Tuning a nanobody against a bacterial low-complexity protein

The target, a bacterial low-complexity protein or possibly one domain of it: MPTPRIIDDGAYHCLRLADFEGFHEHIANRATVDFSNSDLRGVDLRAIDPRKVILRGAYLRDADLRGLDLRDAELEGCSLRHAQVSGTFFPANVSPQEIQNSVEYGTRVRTTDG

The starting nanobody: QVQLQESGGGSVQAGGSLRLSCVASGSIFRIILMDWYRQAPGKQRELVAGINRELNSLYGDFVKGRFTISRDNAKNTVYLQMDSLKPEDTAVYYCAAHIKTGSGPPEQYWGHGTQVTVSS

The predicted pose of the binder on its target:
Amino acid sequence: MPTPRIIDDGAYHCLRLADFEGFHEHIANRATVDFSNSDLRGVDLRAIDPRKVILRGAYLRDADLRGLDLRDAELEGCSLRHAQVSGTFFPANVSPQEIQNSVEYGTRVRTTDG
Amino acid sequence: QVQLQESGGGSVQAGGSLRLSCVASGSIFRIILMDWYRQAPGKQRELVAGINRELNSLYGDFVKGRFTISRDNAKNTVYLQMDSLKPEDTAVYYCAAHIKTGSGPPEQYWGHGTQVTVSS
């Protein structure tokens, strides 16, 4: 089983620690941060700007995504078991059924290139 | 203008304990994060533990409860208590910190490392 990455990035560390002030200080002058394939389980992600944070393959079990606009995000390979997704907008290349399956069973999200 | 100085490394038999310390000094407005990393010969550097100013901490998966990070904000010091040490823990241990020196974003600073050797 692959193990989620712990990455060497202060924004990532702060976010995992629920240190949103520190997170925003680290991200203030950055165009993007790469959290792909990283361990974000149980993390409150409501403070992120999804256009700045790359989430491809991220482990999002029990994460809080409520109200986020993810329509421009890349979610291929993410796992969402028990994530909170009320009011979350998902990209058009991911079906509602794919999201529901991932939230309920933890399957990895499969996107279409279409 | 910012220096990180580790201490407390050394040699110990398997099952033993060590306590590492790292003091940050210089032109410091605020220390956001203090971290411990390690690097064994031929391996990539990996996070051991990190701690923020509010004393919330995170650990690398390999720690499995054997190490404890702590921080004294008044002394700008981070500690790593390492218990139940295994030969696999042999590495150079580096202190790192994300520090604001002024109005700009935090920058990452590194210590020079301290050797930990665990013999069987």
């Amino acid at each position: 089983m692959p193990t989620p990455r712990i990455i060497d990035d202060g924004a990532y560390h702060c976010l995992r620690l629920a240190d949103f002030e520190g997170f925003h200080e680290h991200i203030a002058n950055r165009a993007t941060v790469d959290f792909s394939n990283s361990d974000l389980r149980g993390v409150d992600l409501r403070a992120i700007d999804p256009r700045k944070v790359i989430l491809r393959g991220a482990y999002l079990r029990d994460a809080d995504l409520r109200g986020l606009d993810l329509r421009d995000a890349e979610l291929e390979g993410c796992s969402l078991r028990h994530a909170q997704v009320s009011g979350t907008f998902f990209p058009a290349n991911v079906s509602p059924q794919e999201i529901q399956n991932s939230v309920e069973y933890g399957t990895r999200v499969r996107t279409t290139d279409g | 203008q910012v220096q990180l100085q580790e201490s407390g490394g050394g040699s110990v038999q398997a099952g033993g304990s060590l306590r590492l310390s790292c003091v940050a000094s210089g032109s410091i407005f605020r220390i956001i994060l203090m971290d411990w990393y390690r690097q064994a010969p031929g391996k990539q550097r990996e996070l051991v533990a990190g701690i923020n100013r509010e004393l919330n901490s995170l650990y690398g998966d390999f720690v499995k409860g054997r190490f404890t990070i702590s921080r004294d904000n008044a002394k700008n010091t981070v500690y790593l208590q390492m218990d139940s040490l295994k030969p696999e823990d042999t590495a150079v241990y580096y202190c790192a910190a994300h520090i604001k020196t002024g109005s700009g974003p935090p920058e990452q600073y590194w210590g020079h490392g301290t050797q930990v050797t665990v013999s069987s």

The site is a largely helical patch on the target, with Gly10, His13, Cys14, Arg16, Leu17, Glu21, Gly22, Glu25 and His26 in helices and Ile6, Asp8, Asp9, Asp19 and Asn29 in loops. Nothing here is measured: all structures and binding effects are computed predictions.

Numbering runs sequentially along each chain, without an antibody scheme. Residues below belong to the nanobody unless attributed to the target. Each mutant is built on and compared with the parent, the best design so far.

1. Would I regret ordering S57T+K100R? Ser57 in CDR2 grazes target Leu17, and Lys100 in CDR3 just reaches target Glu25. Probably so: predicted binding is worse, and the starting design remains the parent. Thr57 stays peripheral, while Arg100 forms a salt bridge with target Glu25. The contacts do not explain the loss, and an added salt bridge evidently guarantees nothing.

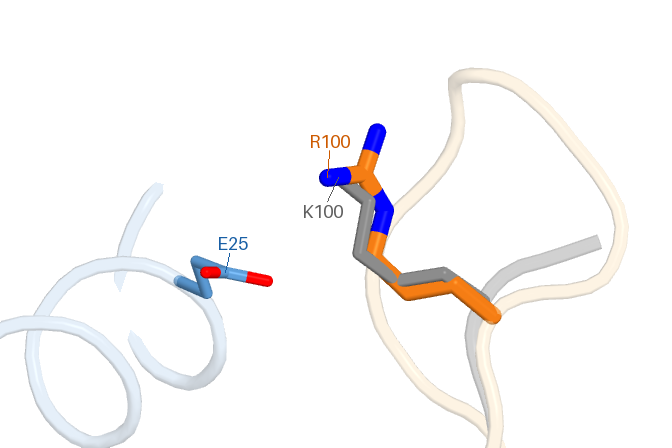
K100R beside target Glu25, with the old side chain gray, the new one orange and the target's residues blue. Each close-up shows one of several predicted models, with close polar atoms joined by dashes; the discussion ignores those that don't recur across predictions.

2. What happens to binding with I32G+L58F? Ile32 in CDR1 rests against target His26, and Leu58 in CDR2 against target Leu17. Predicted binding deteriorates sharply, and the mutant is dropped. It has no reliable placement on the target. Glycine removes a hydrophobic side chain and loosens the backbone, while a rigid phenyl ring may fit less well than leucine; either could be responsible.

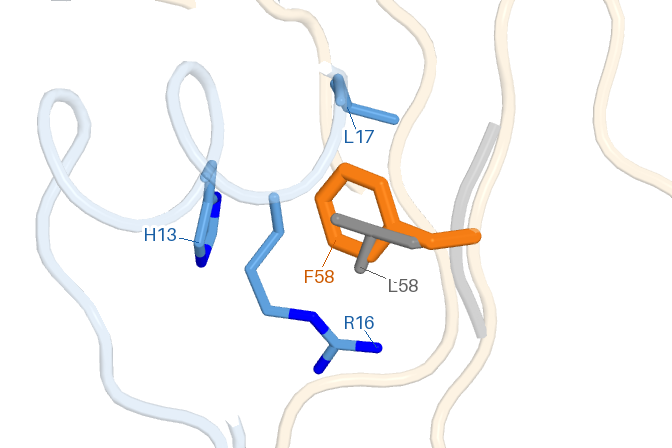
L58F near target His13, Arg16 and Leu17, with the mutant laid onto the parent's pose.

3. Does G50P+N52S count as a gain-of-binding mutant? In CDR2, Gly50 makes no lasting contact, while Asn52 lies against target Leu17 and hydrogen-bonds to target Asp19. Yes, it gains predicted binding and becomes the parent. Pro50 presses on target His13 and Leu17, whereas Ser52 only skims target Leu17 and Asp19. Elsewhere, Arg53 forms a salt bridge with target Glu21, and Lys100 with target Glu25. Proline plausibly fills a gap and stiffens the backbone, though the credit belongs to the pair.

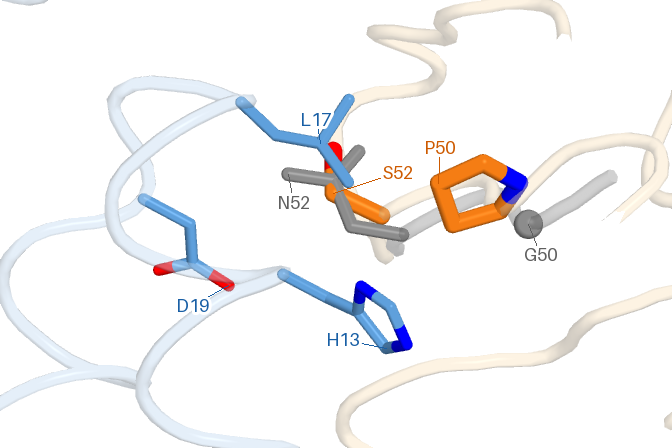
G50P and N52S with target His13, Leu17 and Asp19.

4. For binding, is N56V+P105A+P106S an order I'd regret? Asn56 brushes target Leu17; in CDR3, Pro105 brushes target Glu25 and Asn29, and Pro106 sits against target Glu25 and His26. Very likely: predicted binding is far worse, so the parent stays. No dependable complex emerges. Losing consecutive prolines may free CDR3 from a useful shape and remove the packing at 106, although Val56 could also contribute.

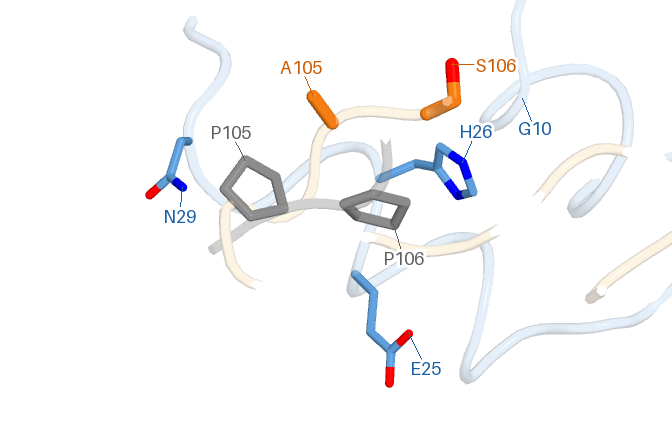
P105A and P106S near target Gly10, Glu25, His26 and Asn29.

5. How does binding respond to N56K+S57T? Both Asn56 and Ser57 lie at the fringe of target Leu17. Binding probably stays level in the model, and the parent is retained. Lys56 now leans on target Leu17, presumably through its hydrocarbon stem, while Thr57 remains marginal. The apparent tolerance of Thr57 casts suspicion on Arg100 in mutant 1, though the parents differ.

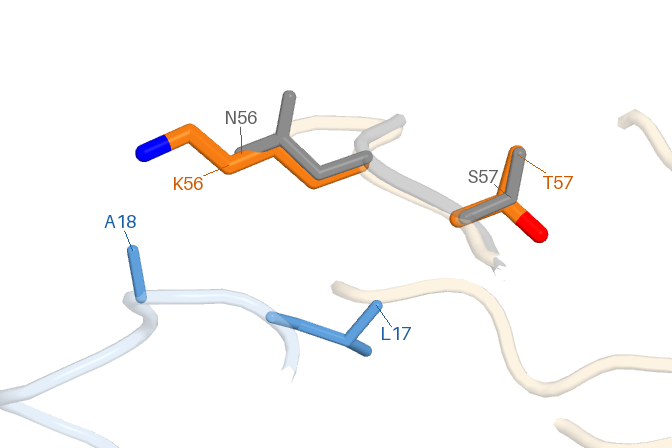
N56K and S57T beside target Leu17 and Ala18.

6. Should H98S+E107Q+Q108R be considered a gain of binding? In CDR3, His98 contacts target Gly10 and His26, Glu107 has no steady partner, and Gln108 hydrogen-bonds to target Asp8. Yes, predicted binding improves, and all three substitutions enter the parent. Ser98 nestles against target His26 with a hydrogen bond, Arg108 makes a salt bridge with target Asp8, and Ser52 settles against target Asp19. Gln107 still has no partner. The more positive CDR3 plausibly suits this acidic site, but no substitution is isolated.

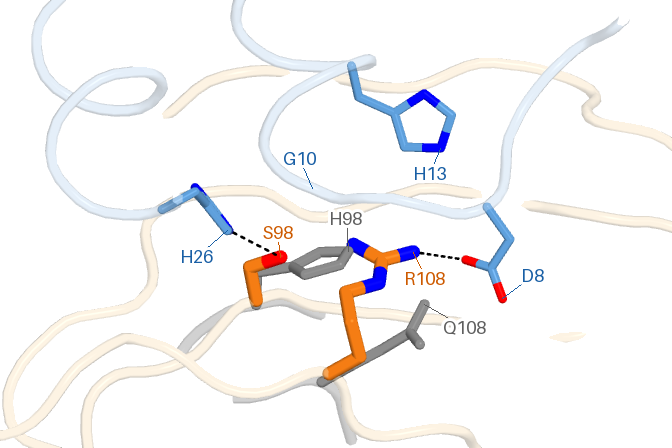
H98S and Q108R with target Asp8, Gly10, His13 and His26.

7. Would I be sorry to have ordered S57V+P105S? Ser57 has only glancing contact with target Leu17, as does Pro105 with target Asn29. Not really: predicted binding is about unchanged, and the parent stays. Val57 remains at the margin, and Ser105 hydrogen-bonds to target Asn29, a bond that may be worth little where water competes. Pro105 looks dispensable, which points toward position 106 or 56 in mutant 4.

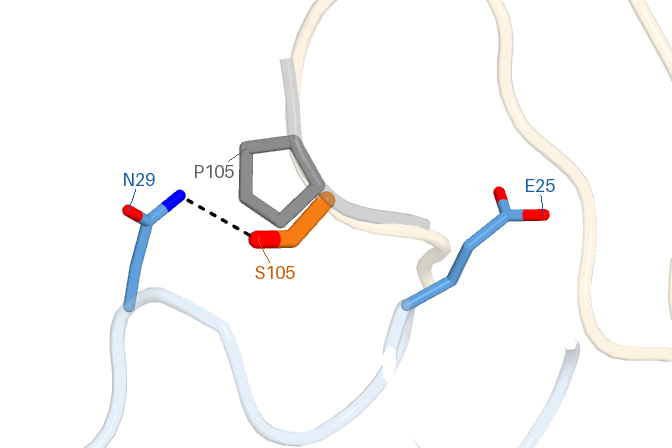
P105S beside target Glu25 and Asn29.

8. What becomes of binding when CDR1 carries I32F+L33F? Ile32 lies on target His26, and Leu33 on target His13. Predicted binding holds roughly level, so neither substitution is kept. Phe32 spreads over target Gly22, Glu25 and His26, and Phe33 over target Gly10, His13, Cys14 and Leu17. Ser52 and Asn56 engage target Leu17, but Tyr37 loses its hydrogen bond to target Asp8, Ser52 its packing on target Asp19, and Ser98 its packing on target His26. The rings seem to trade one set of contacts for another.

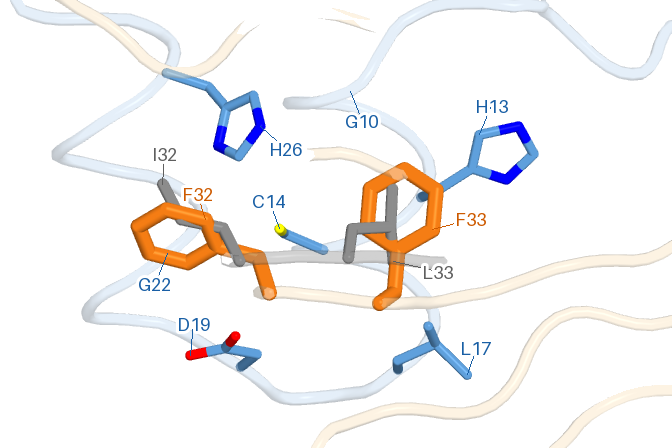
I32F and L33F with target Gly10, His13, Cys14, Leu17, Asp19, Gly22 and His26.

9. Is R30L+K100E+R108L a gain-of-binding mutant? Arg30 in CDR1 and Lys100 form salt bridges with target Glu25, and Arg108 with target Asp8. No, it loses heavily in predicted binding and is discarded. The model finds no convincing way to dock it. Leucines cannot pair with carboxylates, and Glu100 would face a like charge, so charge complementarity probably matters, though the individual shares are unknown.

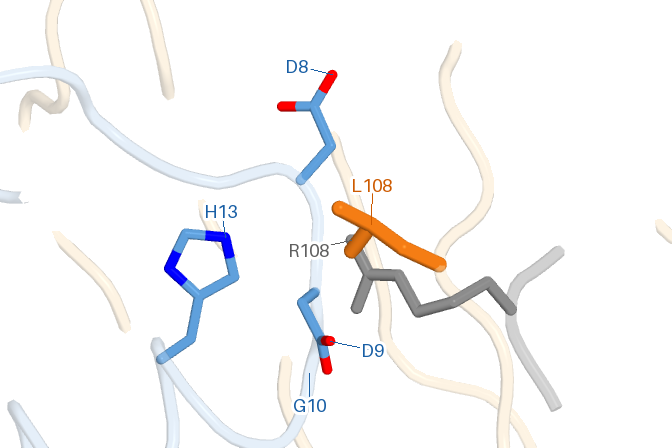
R108L near target Asp8, Asp9, Gly10 and His13.

10. Would ordering P50G+S52N+R108Q be cause for regret? Pro50 rests on target His13 and Leu17, Ser52 lies against target Asp19, and Arg108 pairs with target Asp8. Probably: predicted binding is much worse, and the parent stands. With these starting residues restored, Gly50 loses contact, Asn52 again meets target Leu17 and hydrogen-bonds to target Asp19, and Gln108 offers target Asp8 a neutral hydrogen bond. Asp35 also hydrogen-bonds to target His13. These bonds apparently cannot replace the lost packing and charge pairing.

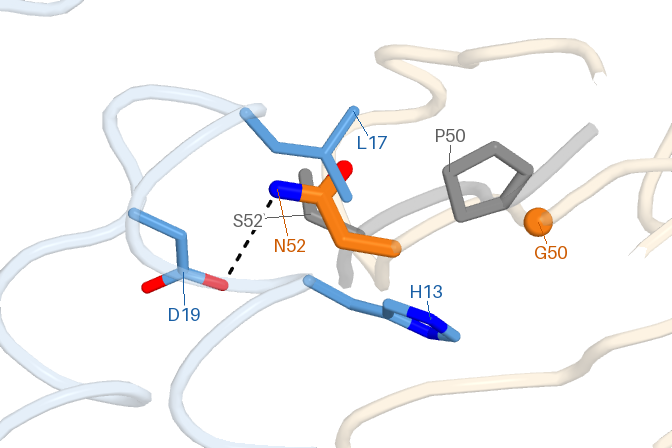
P50G and S52N with target His13, Leu17 and Asp19.

11. What does S98I+P106M do to binding? Ser98 hydrogen-bonds to target His26, and Pro106 fits against target Glu25 and His26. Modelled binding falls steeply, and the mutant is set aside. The nanobody docks differently, with Ile98 on target His13 and Leu17 and Met106 only skimming target His13, Arg16 and Leu17. Larger hydrophobic side chains may not fit beside target His26, and isoleucine cannot supply serine's hydrogen bond.

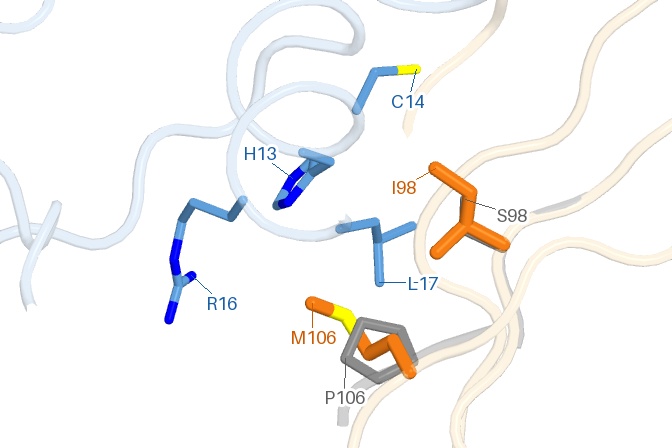
S98I and P106M near target His13, Cys14, Arg16 and Leu17, with the parent laid onto the mutant's pose.

12. Does P105R+R108N qualify as a gain of binding? Pro105 grazes target Asn29, and Arg108 makes its salt bridge with target Asp8. No, it loses predicted binding, leaving the parent in place. Arg105 lies along target His26, Ala28 and Arg30 and hydrogen-bonds to the target's Ala28 backbone, but sits near the like charge of target Arg30. Short, neutral Asn108 loses contact, and Ser52 eases off target Asp19. Positive charge seems useful only where it meets a suitable partner.

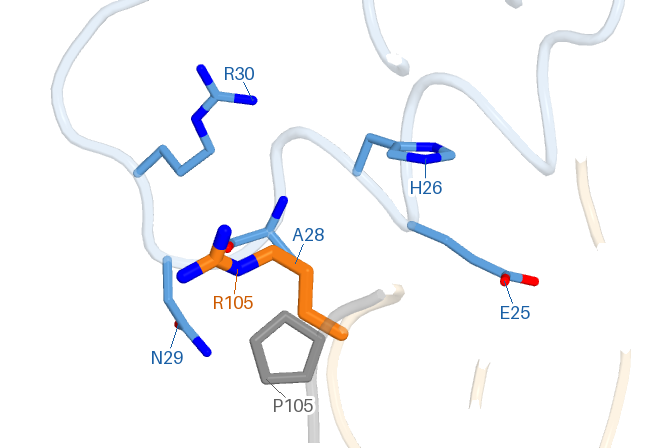
P105R with target Glu25, His26, Ala28, Asn29 and Arg30.

13. Would I regret an order for L58W+R108Y? Leu58 sits against target Arg16 and Leu17, while Arg108 pairs with target Asp8. Probably, since predicted binding is worse; the parent is kept. Trp58 covers target Ile6, Tyr12, His13, Arg16 and Leu17, Tyr108 lies on target Gly10, and Leu33 reaches target Cys14. The salt bridge disappears, as does packing by Ser52 on target Asp19 and Ser98 on target His26. Aromatic surface apparently fails to repay those losses.

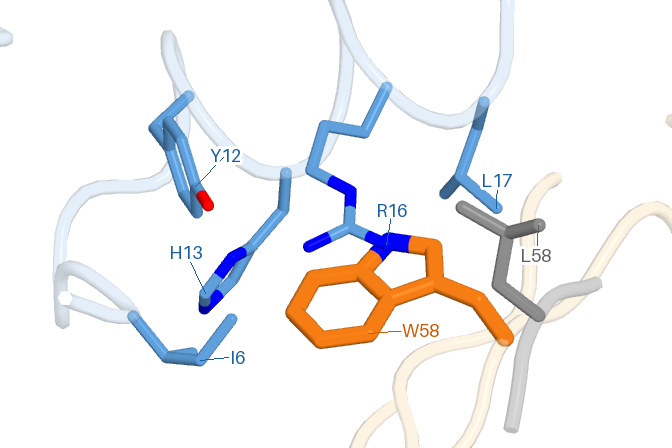
L58W with target Ile6, Tyr12, His13, Arg16 and Leu17.

14. How does binding fare with R30Q+S98Q? Arg30 has a salt bridge to target Glu25, and Ser98 a hydrogen bond to target His26. Predicted binding deteriorates greatly, and neither substitution is kept. Gln30 hardly reaches target Glu25, while Gln98 preserves the hydrogen bond and also meets target Gly10. CDR2 rearranges its contacts with target Leu17 and Asp19, and framework Leu47 comes away from target Ile6 and His13. The lost charge is a likely cause, though extra bulk at 98 may also shift the fit.

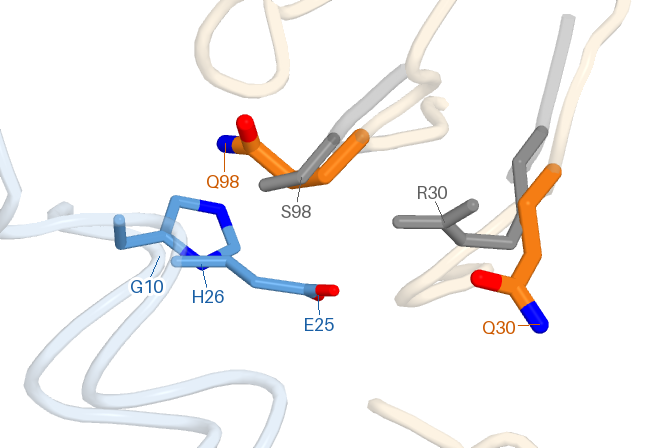
R30Q and S98Q with target Gly10, Glu25 and His26.

15. Should we call E54R+S57G a gain-of-binding mutant? Glu54 in CDR2 lies near the like charges of target Asp19 and Glu21, and Ser57 brushes target Leu17. No, predicted binding is far weaker, and the parent stays. No trustworthy complex is found, although the charge reversal looks favorable on paper, and the contacts leave this unexplained. Gly57 may loosen CDR2, or Arg54 may clash electrostatically with neighboring Arg53.

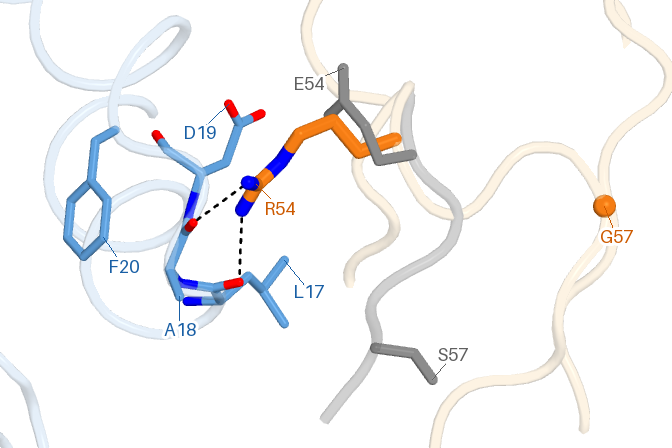
E54R and S57G near target Leu17, Ala18, Asp19 and Phe20.

16. Is S52N+L58H+P106G something I'd regret ordering? Ser52 contacts target Asp19, Leu58 target Arg16 and Leu17, and Pro106 target Glu25 and His26. Very likely: predicted binding drops a long way, and the mutant is dropped too. Asn52 hydrogen-bonds to target Asp19, but polar His58 scarcely meets its partners, Gly106 loses contact, and Lys100 loses its salt bridge to target Glu25. Weaker packing and a more flexible CDR3 are plausible causes.

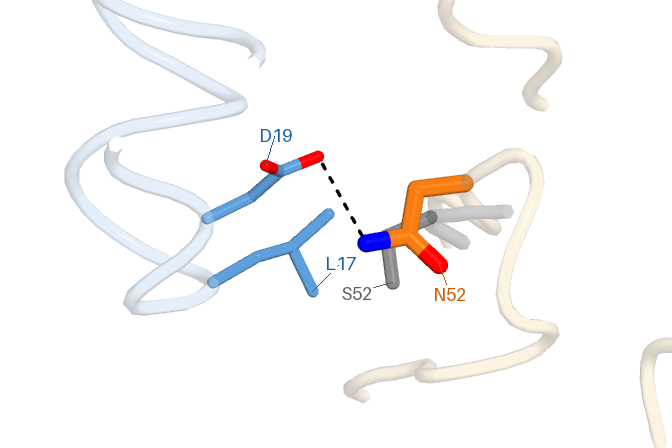
S52N beside target Leu17 and Asp19.

17. What happens to binding when CDR1 carries R30K+D35Y? Arg30 pairs with target Glu25, and Asp35 just grazes target His13. Predicted binding improves, and the mutant becomes the parent. Lys30 forms salt bridges with target Glu21 and Glu25, and Tyr35 lies against target His13. Leu33 shifts from target His13 to Cys14, and Asn56 meets target Leu17, hydrogen-bonding to its backbone. Tyr37 loses a hydrogen bond to target His13, and Leu47 leaves target Ile6. Better charge pairing and a ring replacing an acid could each help.

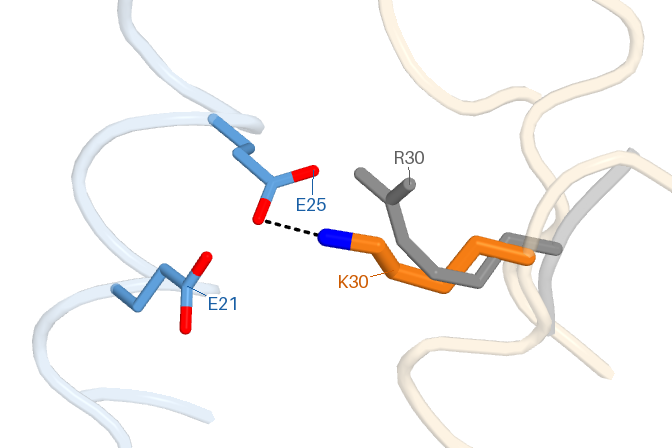
R30K with target Glu21 and Glu25.

The best design overall is mutant 17, which carries R30K+D35Y+G50P+N52S+H98S+E107Q+Q108R. It is predicted to bind far better than the starting nanobody, with a confidently modelled interface.

Its sequence: QVQLQESGGGSVQAGGSLRLSCVASGSIFKIILMYWYRQAPGKQRELVAPISRELNSLYGDFVKGRFTISRDNAKNTVYLQMDSLKPEDTAVYYCAASIKTGSGPPQRYWGHGTQVTVSS

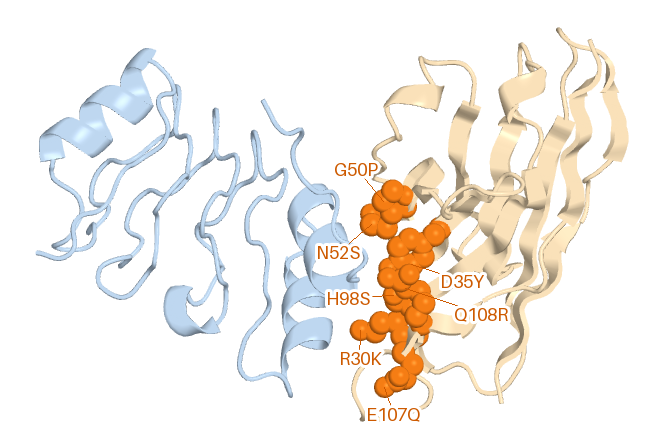
The final complex, with the target pale blue, the nanobody pale orange and side chains that differ from the start as orange spheres.

The predictions favor positive charges aimed at the target's acids: Lys30 at target Glu21 and Glu25, Lys100 at target Glu25, and Arg108 at target Asp8, which framework Tyr37 also hydrogen-bonds. Between these, they favor close packing around target His13, Cys14, Leu17 and Arg16, supplied by Leu33, Tyr35, Pro50 and Leu58, with Ser52 and Asn56 alongside. Around target His26 they favor hydrophobic Ile32, a small hydrogen-bonding Ser98 and a rigid Pro106.

Some variation appears tolerated at 56, 57 and 105, and phenylalanines fit at 32 and 33 without a predicted gain. The predictions argue against removing the charge at 30 or 108, changing Lys100, Leu58 or Pro106, enlarging Ser98, introducing glycine at the interface, or bringing positive charge near target Arg30. Since every mutant combines substitutions, these preferences for individual positions remain inferences.